Designing an antibody Fv against an integrase DNA-binding domain

The target is an integrase DNA-binding domain-containing protein from Pseudomonadota, possibly one domain of it: MRMLNRLTAMQVARAKKPGFYCDGGGLYLQVTRTLAKSWLFRYMRRGVPRGMGLGPVHTVPLAEARIKAQEVRRMLLEGIDPLEAKIAKRQAERRERQKSLPFRDCANQ

The starting Fv, with its heavy chain (HC) and light chain (LC) each numbered sequentially: VH: QVQLKESGPGLVAPSQSLSITCTVSGFSYTDSFDSWIRQPPGKGLEWLGVIFYDDTKYYNSAFLSRLSISKDNSKSQVFLKMNSLQTDDTAIYYCVRLDPDGLLVWGAGTTVTVSS VL: DVLMTQTPLSLPVSLGDQASISCRSSQSLEFWPDLNYFEWYLQKPGQSPQLLIYKISERASGVPDRFSGSGSGTDFTLKINRVEAEDLGLYYCFQEVQNQFTFGGGTKLEIK

All structures and binding outcomes here come from computation, not experiment.

The first variant has lysine in place of HC Asp54 and arginine in place of LC Tyr37, and its predicted affinity decreases. The tyrosine packs against target Arg14 and hydrogen-bonds to its backbone. Arginine loses that bond and brings two positive charges together, a likely penalty. HC position 54 merely trades a faint contact with target Pro61 for one with His58. The starting design remains the current lead.

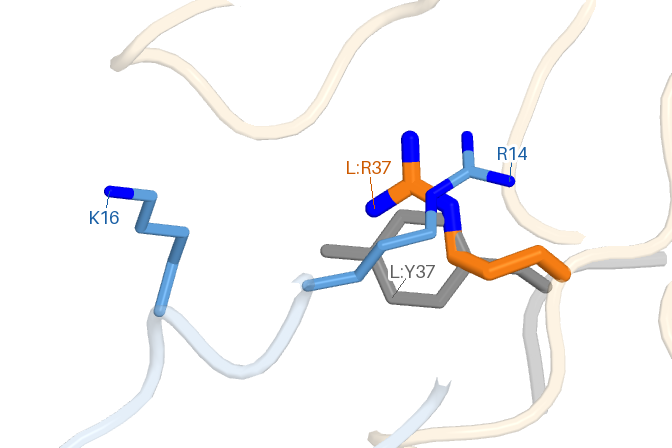
Arginine in place of LC Tyr37 near target Arg14 and Lys16, with the old side chain gray, the new one orange and target residues blue. Dashes in these pictures mark polar contacts in a single prediction; some don't hold up in repeat predictions, and the text doesn't count them.

The binder is altered by isoleucine in place of LC Phe31 and valine in place of LC Trp32. Its modelled grip stays about as it was. Isoleucine still rests against target Arg6 and adds a backbone hydrogen bond. Valine gives up tryptophan's contacts with target Tyr21 and Cys22 but meets Arg6 and Leu7. Gains and losses may cancel, and neither mutation is kept.

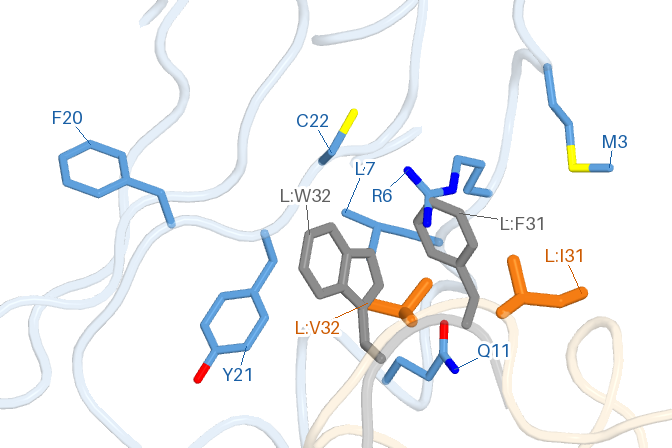
Isoleucine in place of LC Phe31 and valine in place of LC Trp32, with target Arg6, Leu7, Tyr21 and Cys22.

Introduced together, serine in place of HC Asp54 and arginine in place of HC Leu98 are a large setback for predicted binding. The complex cannot be modelled reliably, so the new contacts are unknown. Asp54 hardly touches the target, whereas Leu98 lies against target Ala13 and Arg14, where an added positive charge would plausibly be repelled.

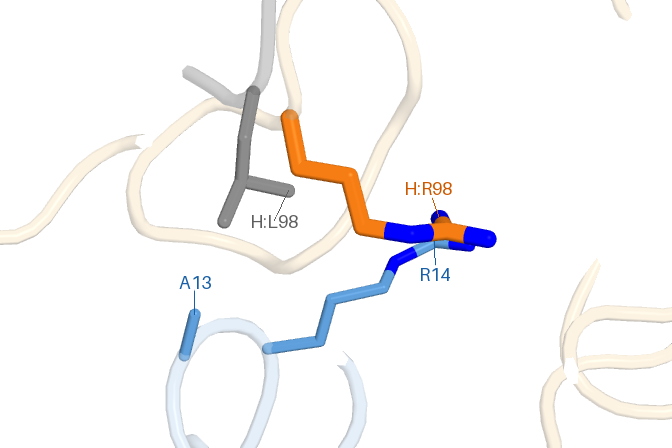
Arginine in place of HC Leu98 near target Ala13 and Arg14, with the variant laid onto the earlier design's pose.

With leucine in place of HC Gly102 and lysine in place of LC Phe31, computed affinity falls. Leucine keeps the backbone hydrogen bond to target Arg14 and adds packing on Arg14 and Lys16, but neighboring HC Pro100 loses its backbone bond to Lys16. The new lysine only grazes target Met3 and Arg6. Either mutation could be responsible.

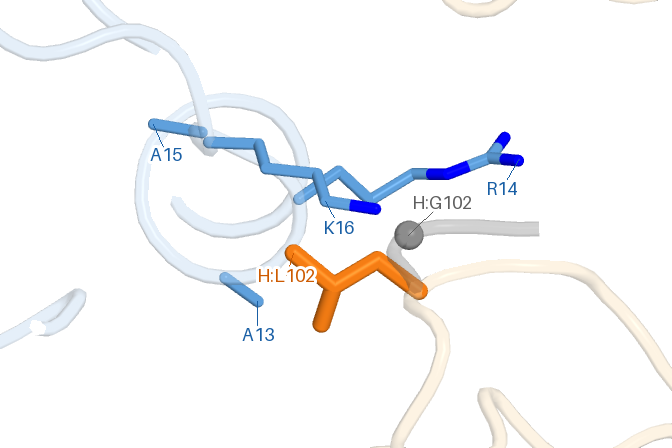
Leucine in place of HC Gly102, beside target Arg14 and Lys16.

Tyrosine in place of LC Phe31 and aspartate in place of LC Asn99 tighten the predicted grip. Tyrosine leaves target Arg6 and just brushes Gln11. Aspartate preserves asparagine's packing on target Thr8 and Ala9 and its bonds to the backbone of Ala9 and Met10. These residues lie at the start of a helix, where exposed amide groups generally welcome a negative charge. LC Glu96 also trades target Thr8 for a salt bridge with Arg14. The credit cannot be divided, and both mutations enter the current lead.

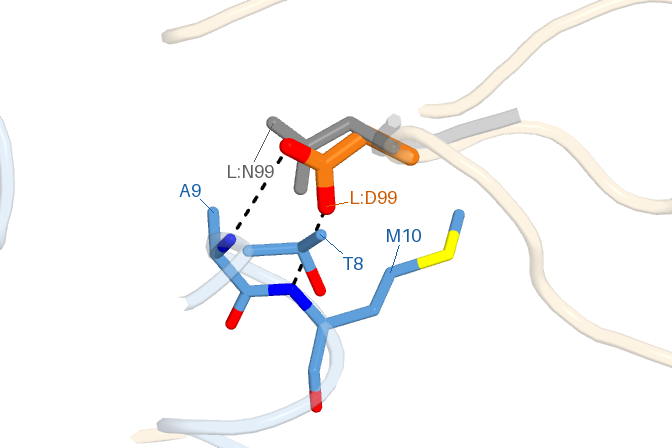
Aspartate in place of LC Asn99, with target Thr8, Ala9 and Met10.

Methionine in place of HC Leu98, paired with leucine in place of LC Tyr37, is a severe setback for modelled binding. Methionine retains the contacts with target Ala13 and Arg14. The new leucine reaches target Met10, Gln11 and Arg14 but lacks tyrosine's ring and its hydrogen bond. LC Glu96 returns to target Thr8, abandoning its salt bridge. A poorer enclosure for Arg14 may explain the drop.

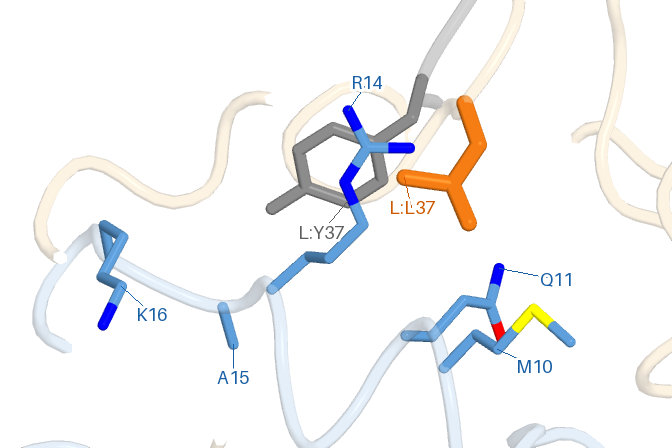
Leucine in place of LC Tyr37, with target Met10, Gln11 and Arg14.

A variant with glutamate in place of LC Leu35 and glutamine in place of LC Glu96 has much lower predicted affinity. Leucine nestles among target Gln11, Ala15 and Tyr21. Glutamate bonds to Tyr21 and the Lys17 backbone but leaves Gln11 and Ala15. Glutamine reduces the salt bridge with target Arg14 to a hydrogen bond. The new polar contacts apparently cannot repay the lost packing and charge pairing.

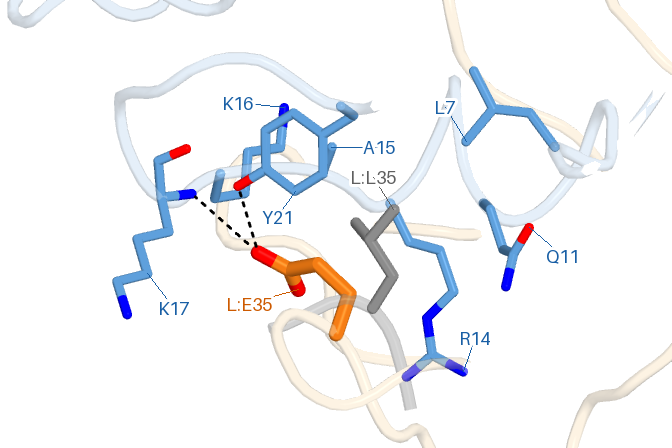
Glutamate in place of LC Leu35, with target Gln11, Ala15, Lys17 and Tyr21.

The binder next takes arginine in place of HC Pro100, asparagine in place of LC Gln98 and methionine in place of LC Phe101. Its computed grip tightens. Arginine keeps the backbone bond to target Lys16, asparagine skims target Thr8 as glutamine does, and methionine takes over the packing on target Met10. These unchanged contacts do not explain the gain. All three mutations join the current lead.

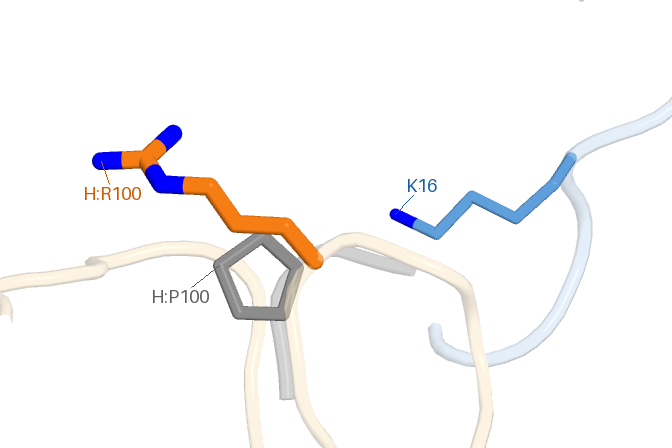
Arginine in place of HC Pro100, beside target Lys16.

Tyrosine in place of HC Thr56 with phenylalanine in place of LC Tyr37 is roughly neutral for predicted binding. The new tyrosine reaches target Ala9, while HC Asp54 loses target Pro61. In the current lead, LC Tyr37 packs on target Arg14 without its earlier hydrogen bond, and phenylalanine does the same, suggesting that the hydroxyl is dispensable. Neither mutation is retained.

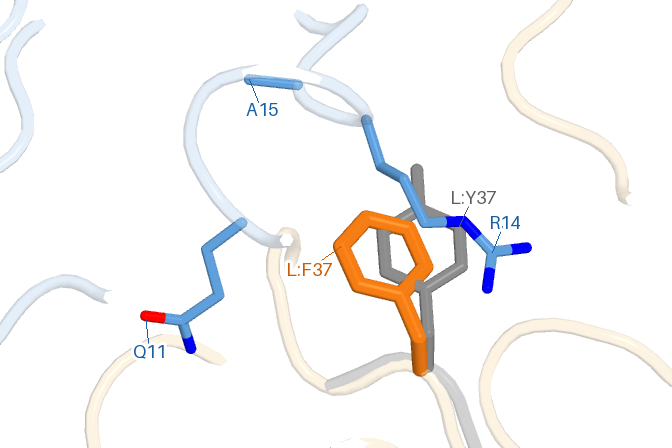
Phenylalanine in place of LC Tyr37, with target Gln11, Arg14 and Ala15.

With asparagine in place of HC Leu104 and asparagine in place of LC Glu39, modelled affinity drops sharply. The leucine packs against target Arg14 and the glutamate pairs with its charge, but neither asparagine holds a stable contact with the target. HC Phe33 and Val50 also lose target Met10. Removing both kinds of support from Arg14 seems to unsettle the wider interface.

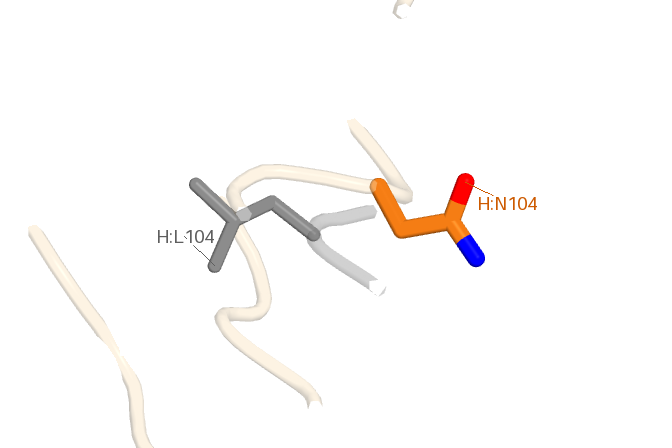
Asparagine in place of HC Leu104, with the old binder laid onto the new pose and no target residue near enough to draw.

Isoleucine in place of HC Phe33 and phenylalanine in place of HC Leu98 greatly loosen the predicted grip. Isoleucine keeps target Ala13 but loses Met10, while the new ring at 98 leaves Ala13 for Met10. Target Arg14 loses both HC Leu104 and its salt bridge with LC Glu96, and target Lys37 loses its bridge with HC Asp31. Both mutations are hydrophobic, so shape is the likely problem.

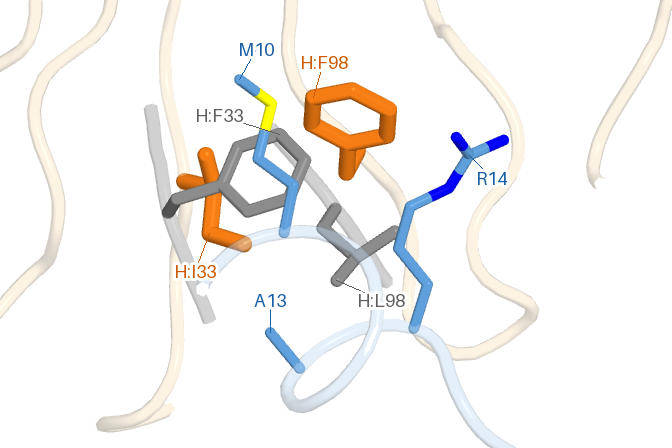
Isoleucine in place of HC Phe33 and phenylalanine in place of HC Leu98, with target Met10, Ala13 and Arg14.

Isoleucine in place of HC Phe52, along with glutamine in place of LC Asn98, is a setback for computed binding. The ring covers target Ala9 and Met10, whereas isoleucine touches Ala9 and Ala13. The backbone bond to target Lys16 and the salt bridge to Lys37 also disappear. The restored glutamine scarcely meets target Thr8, so suspicion falls mainly on the missing ring.

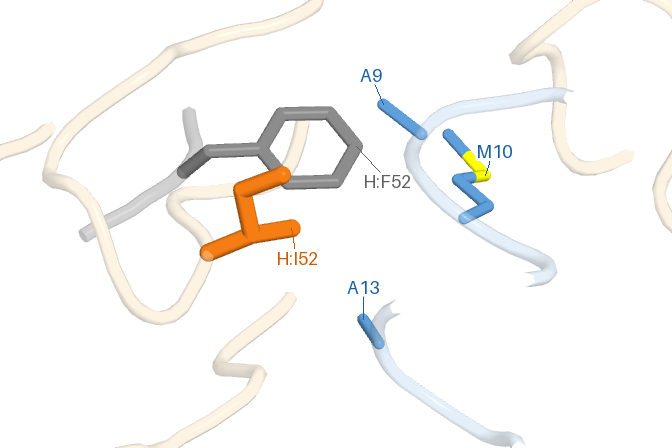
Isoleucine in place of HC Phe52, with target Ala9, Met10 and Ala13.

With phenylalanine in place of HC Tyr29 and tryptophan in place of LC Tyr37, predicted affinity is about maintained. HC position 29 loses only a glancing contact with target Lys16. Tryptophan packs on target Arg14 as tyrosine does, consistent with the general liking of arginine for aromatic faces. The current lead is unchanged.

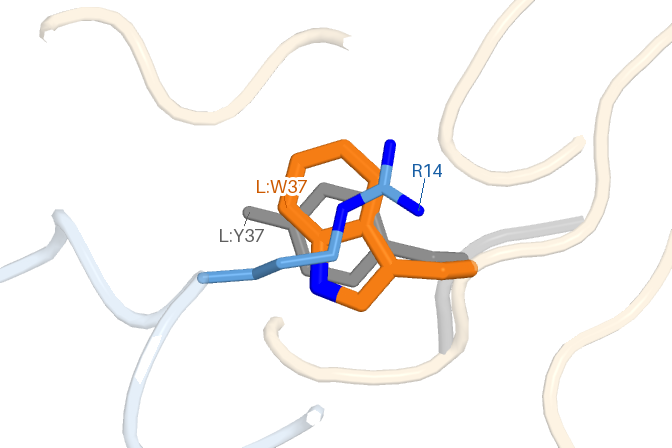
Tryptophan in place of LC Tyr37, against target Arg14.

The binder is altered by valine in place of HC Phe52 and isoleucine in place of HC Leu98, and its modelled grip loosens. Isoleucine preserves the contacts with target Ala13 and Arg14, but valine reaches only Ala9. Target Met10 thus loses the ring and also slips away from LC Met101. Again, a smaller residue at HC 52 accompanies a decline, although never as the sole mutation.

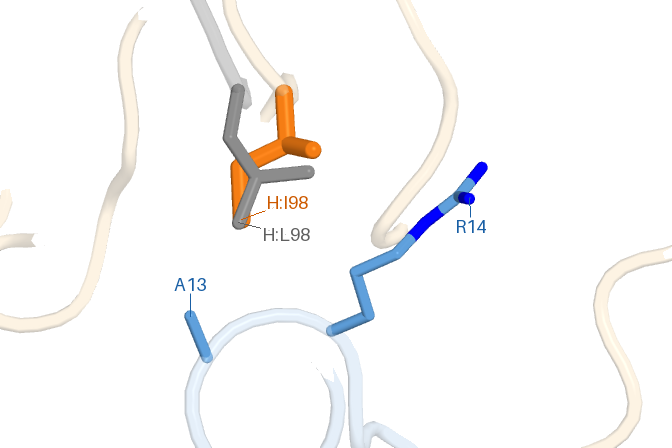
Isoleucine in place of HC Leu98, with target Ala13 and Arg14.

Glycine in place of LC Asp34 together with tryptophan in place of LC Tyr37 is about neutral for predicted binding, and is not carried forward. Tryptophan again lies against target Arg14, while glycine forfeits the packing and salt bridge with target Lys17. That bridge appears to be worth little, perhaps because water competes for both charges.

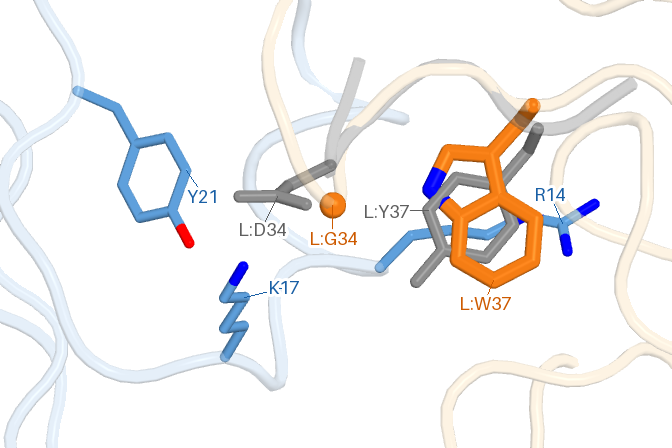
Glycine in place of LC Asp34 and tryptophan in place of LC Tyr37, with target Arg14, Lys17 and Tyr21.

A variant with isoleucine in place of HC Gly102, asparagine in place of LC Pro33 and phenylalanine in place of LC Tyr37 has lower computed affinity. Phenylalanine, tolerated earlier, still packs on target Arg14, and LC position 33 has no lasting contact before or after. Isoleucine presses on target Lys16, and HC Arg100 loses its backbone bond there. Leucine at 102 came with the same loss, suggesting that bulk disturbs this loop.

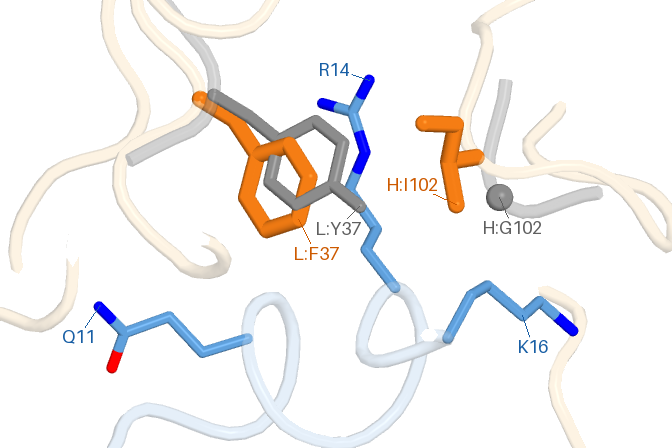
Isoleucine in place of HC Gly102 and phenylalanine in place of LC Tyr37, with target Arg14 and Lys16.

Glycine in place of HC Ser32 and lysine in place of LC Gln100 tighten the predicted grip. Glycine comes into faint contact with target Ala13, and lysine, like glutamine, only brushes target Met10. HC Tyr53 gains packing on target Val57, perhaps through a small loop adjustment, but the contacts offer no firm explanation. Both mutations pass into the current lead.

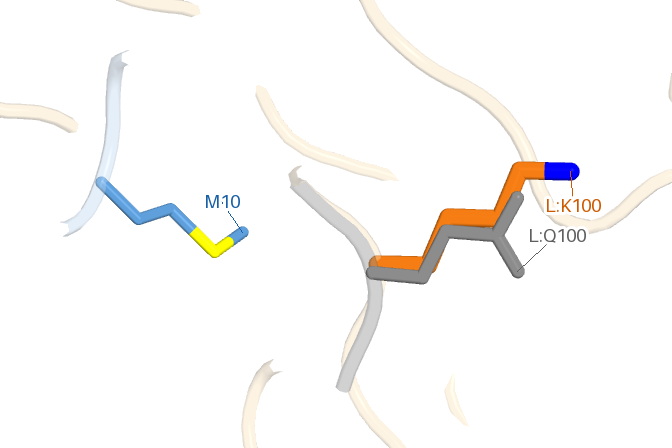
Lysine in place of LC Gln100, near target Met10.

Glutamate in place of LC Asp34 with phenylalanine in place of LC Tyr37 makes little difference to modelled binding. The longer acid keeps the salt bridge with target Lys17, and the ring still meets target Arg14. The chemistry is conserved at both sites, and the current lead stands.

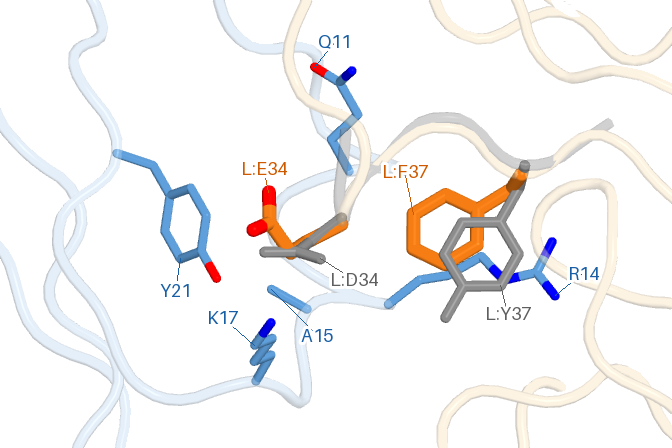
Glutamate in place of LC Asp34 and phenylalanine in place of LC Tyr37, with target Arg14, Lys17 and Tyr21.

The best design overall carries HC Gly32 and Arg100 with LC Tyr31, Asn98, Asp99, Lys100 and Met101. Its interface is modelled with confidence, and it is predicted to bind far better than the starting design: VH: QVQLKESGPGLVAPSQSLSITCTVSGFSYTDGFDSWIRQPPGKGLEWLGVIFYDDTKYYNSAFLSRLSISKDNSKSQVFLKMNSLQTDDTAIYYCVRLDRDGLLVWGAGTTVTVSS VL: DVLMTQTPLSLPVSLGDQASISCRSSQSLEYWPDLNYFEWYLQKPGQSPQLLIYKISERASGVPDRFSGSGSGTDFTLKINRVEAEDLGLYYCFQEVNDKMTFGGGTKLEIK

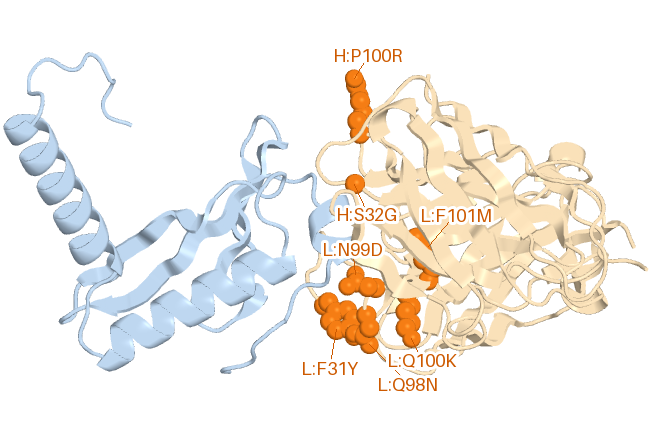
The final complex, with the target pale blue, the binder pale orange and side chains that differ from the start as orange spheres.

Because mutations always came in groups, the lessons for single positions are inferences. The predictions favor a binder that surrounds target Arg14 with acids at LC 39 and 96, leucines at HC 98 and 104, and an aromatic ring at LC 37, whether tyrosine, phenylalanine or tryptophan. They favor covering target Met10 with phenylalanines at HC 33 and 52, helped by HC Val50 and LC Met101, and meeting the start of its helix with aspartate at LC 99. Leucine at LC 35 suits target Gln11, Ala15 and Tyr21, while glycine at HC 102 appears to protect the neighboring backbone bond to target Lys16. The salt bridge from LC 34 to target Lys17 seems optional.

The predictions argue against placing positive charge beside target Arg14, neutralizing its acidic partners, shrinking the rings over Met10, reshaping HC Leu98 or adding bulk at HC 102.